User: The target is a bacterial heme-binding protein, or possibly one domain of it, and the binder is a 74-residue minibinder.
Target: MALETPQYEVTSKHDGFEVRCYSEMIIATTSVRSDYRGSTSSGFRRIANYIFGGNDKEMKIAMTAPVIADCPSEGLEAYNISFVMPREHSLTDLPKSNTENVSIQKETLGEIAVYAFGGWATESRSKSYQKKFATLLQQNNIETCGGFMVAQFNAPYVISMFRKNELMVRIKR
Starting binder: SDEEMKERMMHGLYNIMIFMLQRDKQHVEKNGESSGEVKALLKDLMDIMKEFAEKNGVSEELVEIFEKELKEIL

The two are predicted to dock like this:
């Protein structure tokens, strides 16, 4: 019953976080508005439609965990959310969405620093943990590139304090 | 199996809805309830789940559990 999760190897461990190398994956990405208004808020509907057969092959797709999204930041009007396709699929066998604004792409994340935290991944908590994570990265002389992302695993039947979330950021070698 | 696939699809949709609620949590803490747009979107997604379950013979008990968990968060 558990959802599939991305494969990775741990390349280094630090106090409070680790660095992982993720296997190549295929992601479905769409943009949503921070305030959930208009066509951007329908990005959730577009993803749901895609996995339920609203695509050019009428393919039903088993989803994985986690949901990955840009971390909240001040003044950000929209953010990307990404869903990892099951490993059994190749880019060529996955269908195209029937709607615009859902991209299906191969992604090679490379080395990613990961900071795990529990509880609700609210905007304020995510920002707070991002600040702490950034400090830890600096203390360990790890340079990053790109923005922070949050991965929410959202297993059903789990009380809030045992929820699993991860902050993720690409690192520079 | 086909039944496991259908259940994973429904769990994926549940995951999406929980993600939305977690991002909306600050609004709820300030205003006492989810925004009307989040509520409308959640209803739409629940309707998709219910229709899928009905058409495909997926247990209504699973849908009811997810709906109950979502309402407890709202």
């Amino acid at each position: 019953m558990a959802l599939e999760t991305p494969q990775y190897e741990v390349t280094s461990k630090h106090d409070g976080f680790e660095v992982r190398c993720y296997s190549e994956m295929i992601i479905a990405t769409t943009s949503v508005r921070s305030d959930y208004r208009g066509s951007t808020s329908s990005g959730f509907r577009r993803i749901a439609n895609y996995i339920f057969g609203g695509n050019d092959k009428e393919m039903k797709i088993a989803m994985t965990a986690p949901v990955i999204a840009d971390c909240p930041s001040e003044g950000l009007e929209a953010y990307n959310i990404s869903f990892v396709m099951p490993r059994e699929h190749s880019l060529t066998d996955l269908p195209k969405s029937n709607t615009e604004n859902v991209s299906i792409q191969k992604e090679t994340l490379g080395e990613i620093a990961v900071y795990a935290f529990g509880g609700w991944a609210t905007e304020s908590r995510s920002k707070s943990y991002q600040k702490k994570f950034a400090t830890l990265l600096q203390q360990n002389n790890i340079e990053t590139c790109g923005g922070f992302m949050v991965a929410q695993f959202n297993a059903p039947y789990v009380i809030s304090m045992f929820r699993k979330n991860e902050l993720m950021v690409r690192i520079k070698r | 199996s086909d039944e496991e696939m259908k259940e994973r699809m429904m769990h994926g949709l549940y995951n999406i809805m929980i993600f939305m609620l977690q991002r909306d949590k600050q609004h709820v803490e300030k205003n006492g309830e989810s925004s009307g747009e989040v509520k409308a979107l959640l209803k739409d997604l629940m309707d998709i789940m219910k229709e899928f379950a009905e058409k495909n013979g997926v247990s209504e008990e699973l849908v009811e559990i997810f709906e109950k968990e979502l309402k407890e968060i709202l």
Where do they meet?

Reply: Binder helices 1 and 2 cover a hydrophobic patch around target F44, F52 and V67, while helices 1 and 3 reach the target loops carrying W120, N154 and P156. All structures and effects on binding here come from computation, not experiment.

User: What happens with N to Q at binder position 15 and F to I at position 19?

Reply: This candidate performs about like the starting design in silico, so the start remains the template, the best design so far. Q15 loses asparagine's hydrogen bond to target N154. The smaller I19 keeps target F44 and V67 but gives up A69, Y79, I81 and Q152. These losses have surprisingly little net effect.

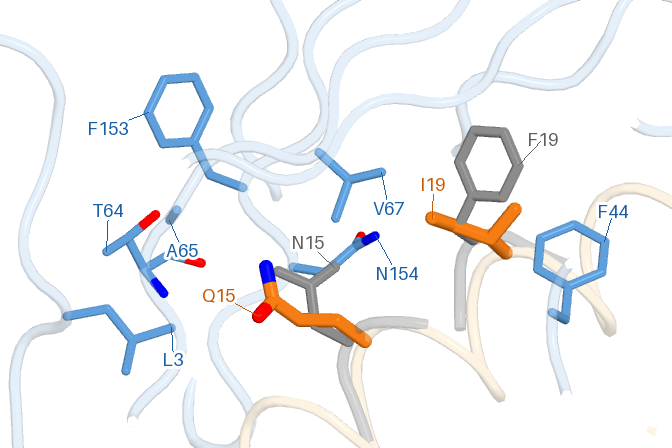
N to Q at position 15 and F to I at position 19 near target F44, V67 and N154, with old side chains gray, new ones orange and target residues blue. Each close-up shows one of several predicted models, with close polar atoms joined by dashes; some don't hold up in repeat predictions, and the text doesn't count them.

User: And F to M at position 66?

Reply: It outperforms the template in silico and replaces it. Both side chains rest against target P156 from helix 3, and binder Y14 now also touches target A155. Flexible methionine may let the binder settle better against this loop.

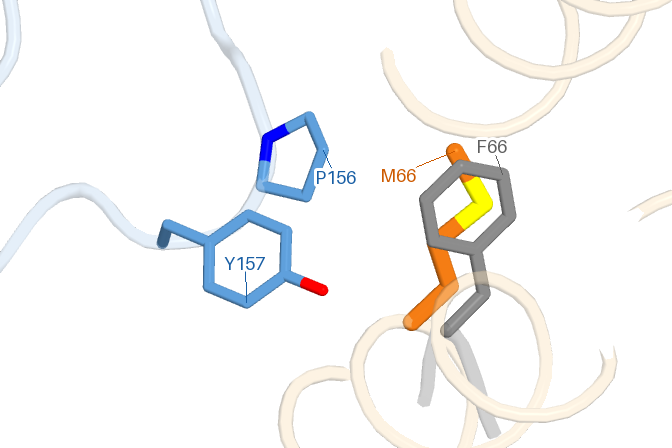
F to M at position 66, beside target P156 and Y157.

User: What about F to I at position 19 with H to R at position 27?

Reply: The candidate is expected to be a stronger binder, and both mutations carry forward. I19 retains only target V67 and Q152 from phenylalanine's broad footprint, and neither residue at 27 makes a steady contact here. The contacts don't explain the gain, and neither mutation can be credited alone.

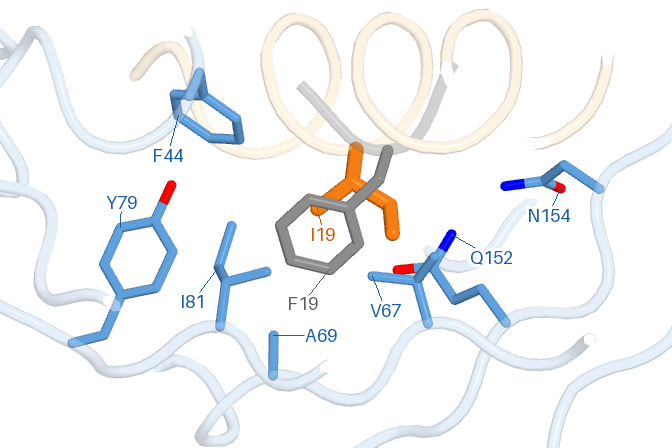
F to I at position 19, among target F44, V67, Y79 and Q152.

User: How do I to V at position 18 and N to Y at position 56 fare?

Reply: They outperform the template by a wide margin in silico, and both are kept. V18 touches target W120 and N154, as isoleucine does. N56 has no steady partner, whereas Y56 lies against target F52 and K60, and binder L13 shifts from target F52 to F44 and A48. Extra nonpolar coverage could help, but the two mutations aren't tested separately.

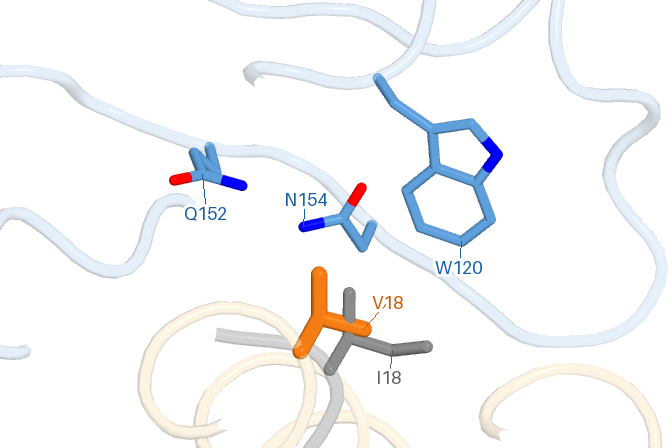
I to V at position 18, near target W120, Q152 and N154.

User: Next, I to L at position 19 and E to L at position 51?

Reply: A much weaker binder is expected, so the template stays. In the template, I19 meets target V67 and Q152, and E51 forms a salt bridge with target R45. The candidate has no reliable pose. Leucine cannot supply that salt bridge, though its different branching at 19 might also be responsible.

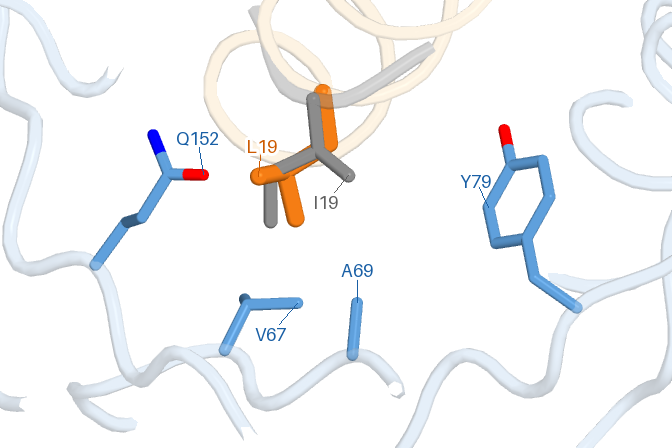
I to L at position 19, overlaid on the template's pose near target V67, Y79 and Q152.

User: What of R to Q at position 8 and A to L at position 40?

Reply: The pair matches the template in silico and isn't adopted. Q8 keeps target L3 and trades A62 for M1. L40 touches target R37 just as alanine does, so its added bulk finds no new partner.

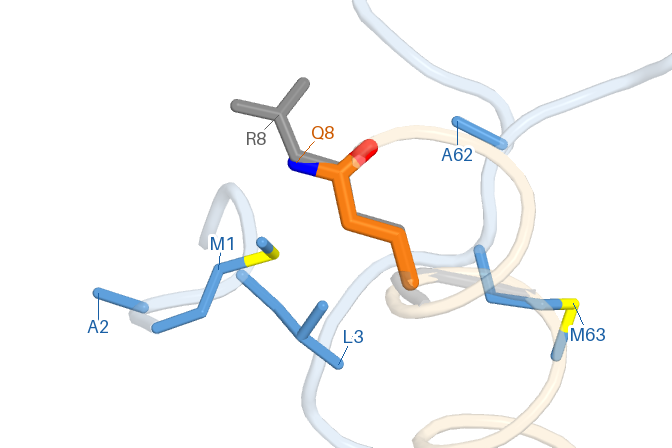
R to Q at position 8, near target M1, L3 and A62.

User: And K to Y at position 30 with E to S at position 69?

Reply: Predicted binding is about unchanged, as is the template. Y30 replaces a salt bridge to target E74 with contact against E74 and G75. S69 turns a salt bridge to target R163 into a hydrogen bond and loses target P156 and the Y157 backbone. Neither charge pair seems essential.

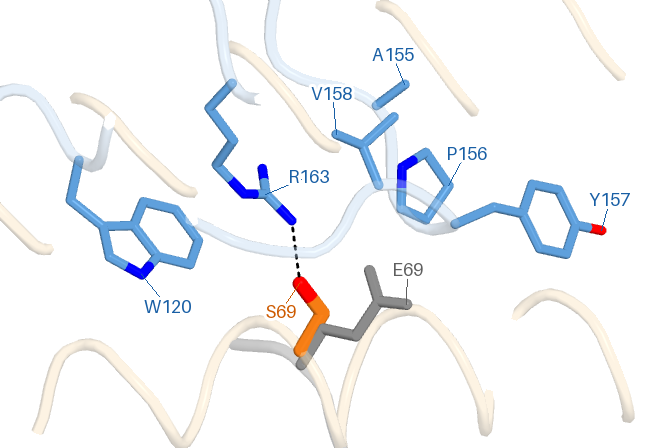
E to S at position 69, near target P156, Y157 and R163.

User: What follows from Y to H at position 14 and Y to E at position 56?

Reply: In silico the candidate is level with the template, which stays. H14 only grazes target N154, A155 and P156, and lacks tyrosine's hydrogen bond to target R163. E56 still touches target F52 and forms a salt bridge with K60. That may offset the losses, and suggests position 56 needn't be aromatic.

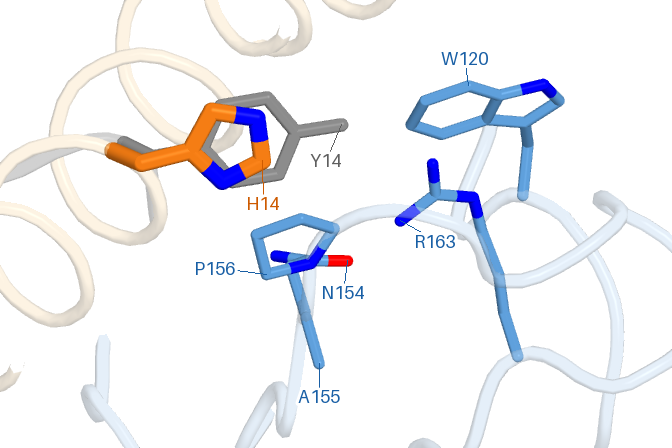
Y to H at position 14, beside target N154, P156 and R163.

User: How about M to Y at position 17 and I to W at position 73?

Reply: This candidate underperforms severely in silico and is dropped. The template's M17 touches target F44, and its I73 touches target W120. With the larger rings, no dependable placement emerges. Crowding at either site is plausible but unconfirmed.

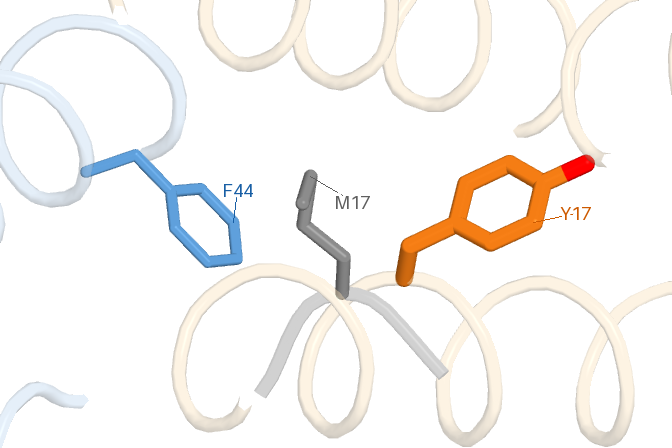
M to Y at position 17, with target F44.

User: And M to V at position 17 with F to Y at position 52?

Reply: It is expected to bind about as well as the template, and isn't kept. The smaller V17 still reaches target F44. Binder Y52 preserves phenylalanine's contacts with target A48, N49 and F52, and its hydroxyl allows a hydrogen bond to N49, without evident net benefit.

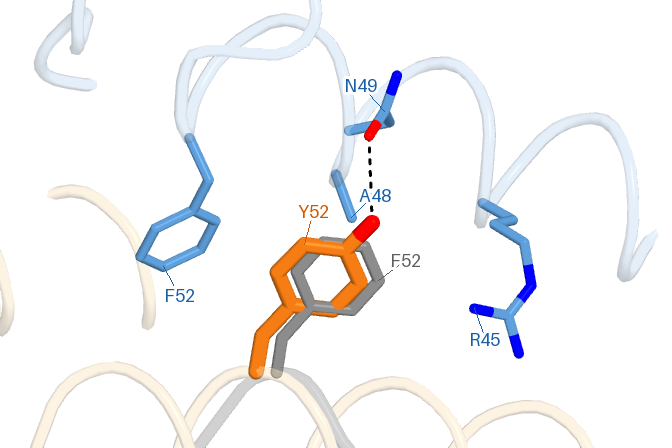
F to Y at binder position 52, near target A48, N49 and F52.

User: What does R to Q at position 8 do alone?

Reply: It makes no clear difference in silico, so the template stands. Q8 keeps target L3 and A62 and adds M1. Arginine's charge appears unnecessary beside these nonpolar residues.

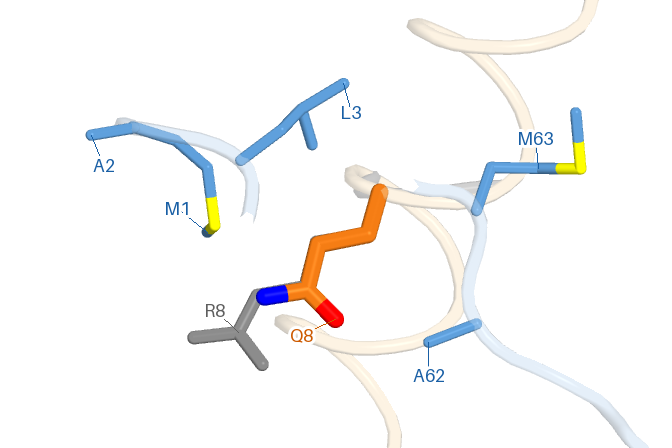
R to Q at position 8, beside target M1, L3 and A62.

User: What about R to P at position 8 and N to R at position 15?

Reply: The expectation is a far weaker binder, with no trustworthy pose, and the pair is discarded. The template's R8 touches target L3 and A62, while its N15 hydrogen-bonds to target N154 and the Q152 backbone. Proline could distort helix 1, or arginine could be too long for that polar niche.

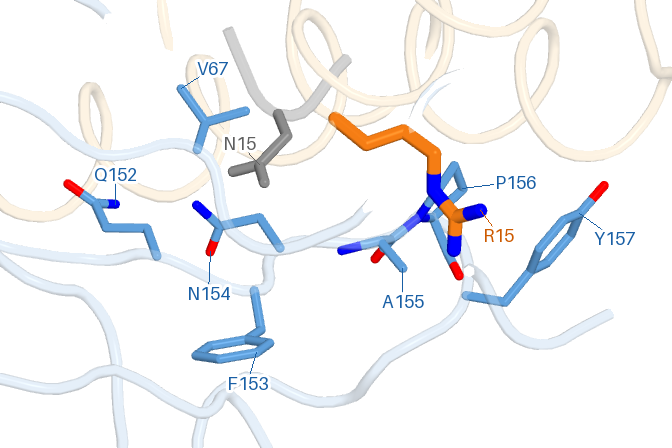
N to R at position 15, overlaid on the template's pose near target V67, Q152 and N154.

User: Then R to Y at position 27 and L to F at position 41?

Reply: Together they underperform heavily in silico, leaving the template in place. In the current template, R27 touches target S34 and D35 and hydrogen-bonds to the S34 backbone, whereas Y27 has no steady partner. Position 41 moves from target R37 and T40 to S41, F44 and R45, and the whole pose shifts. The bulkier F41 may force this, though Y27 could contribute.

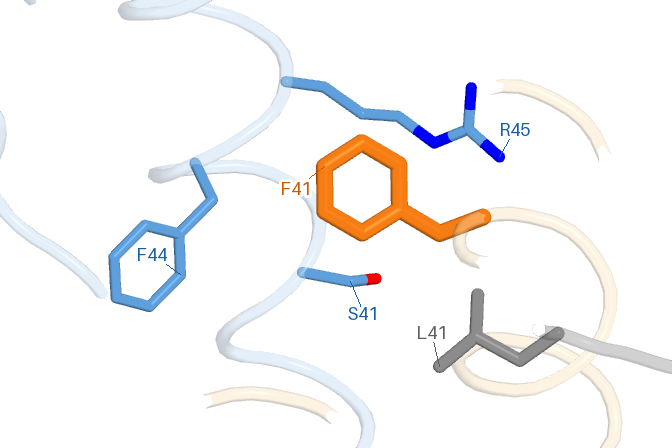
L to F at position 41 near target S41, F44 and R45, with the old binder overlaid on the new pose.

User: And R to A at position 8 with R to W at position 27?

Reply: This candidate ties with the template in silico and isn't adopted. A8 keeps target A62 but loses L3. W27 stays against target S34 and D35 without the hydrogen bond, so losing that bond probably doesn't explain the previous result.

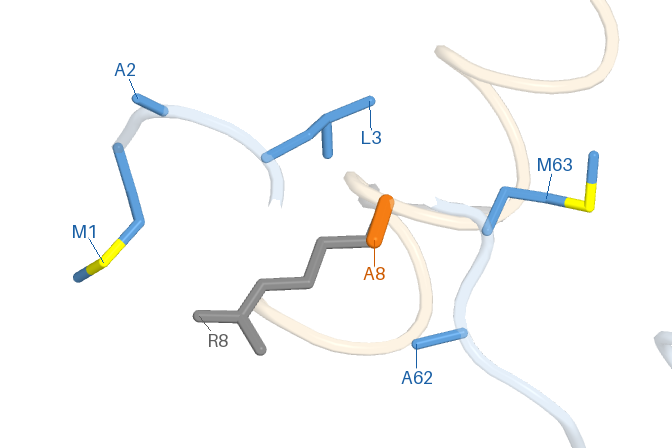
R to A at position 8, near target L3 and A62.

User: How does I to F at position 48 do?

Reply: It is expected to be a weaker binder, so isoleucine stays. F48 keeps target F44 and R45 but exchanges S41 for A48, and binder E51 loses its salt bridge to target R45. The ring may displace that arginine.

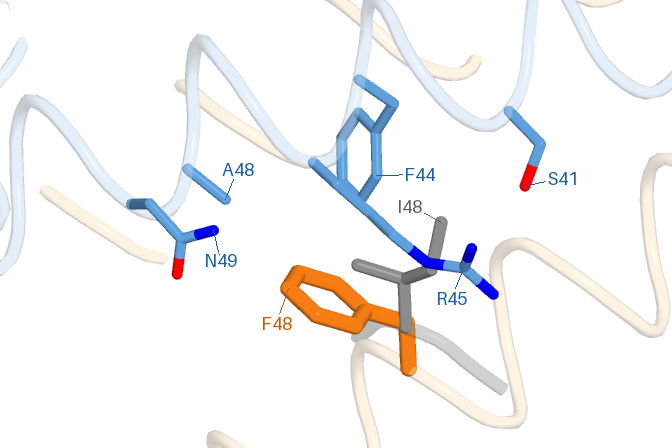
I to F at position 48, among target S41, F44, R45 and A48.

User: And R to E at position 8 with I to V at position 65?

Reply: Performance in silico is essentially the same, and the template holds. E8 keeps target L3 but loses A62, while V65 touches target Y157 as isoleucine does. Even charge reversal seems tolerated at position 8.

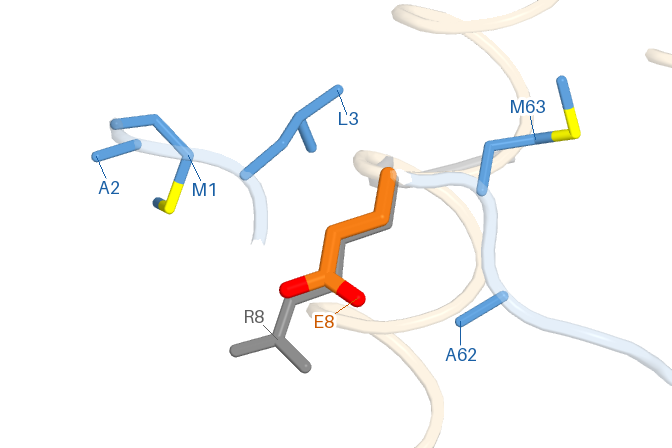
R to E at position 8, near target L3 and A62.

User: Which design is best overall?

Reply: The one carrying I to V at position 18, F to I at 19, H to R at 27, N to Y at 56 and F to M at 66. It far outperforms the start in silico, with a confidently predicted interface.
Final binder: SDEEMKERMMHGLYNIMVIMLQRDKQRVEKNGESSGEVKALLKDLMDIMKEFAEKYGVSEELVEIMEKELKEIL

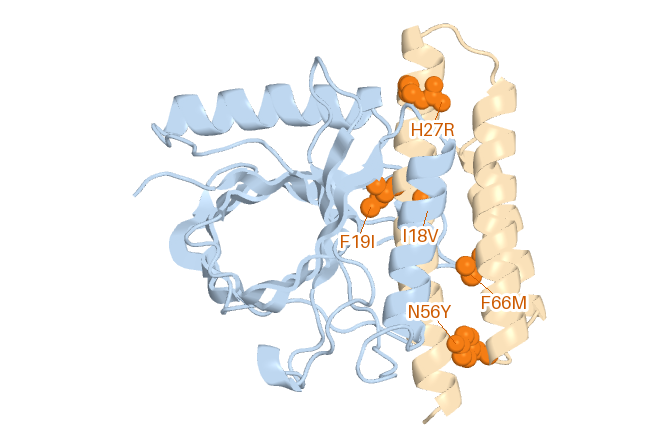
The final complex, with the target pale blue, the binder pale orange and side chains differing from the start as orange spheres.

User: What does this target want from a binder?

Reply: The predictions favor a hydrophobic core, with binder L13, I16, M17, M20, L45 and I48 around target F44, and binder M9 and F52 against target F52. They favor compact, branched V18 and I19 toward target W120 and V67, and methionine over phenylalanine at 66 against target P156. Tyrosine at 56 suits target F52 and K60, though glutamate appears tolerated.

Among polar contacts, the best design keeps binder N15 bonded to target N154 and binder E51 paired with target R45. Both candidates that forfeit that salt bridge underperform in silico, although neither isolates it. Position 8 accepts glutamine, alanine or glutamate.

The predictions argue against phenylalanine at 48. They also disfavor the tested pairs of binder Y17 with W73, L19 with L51, P8 with R15, and Y27 with F41, although the responsible member of each pair remains uncertain.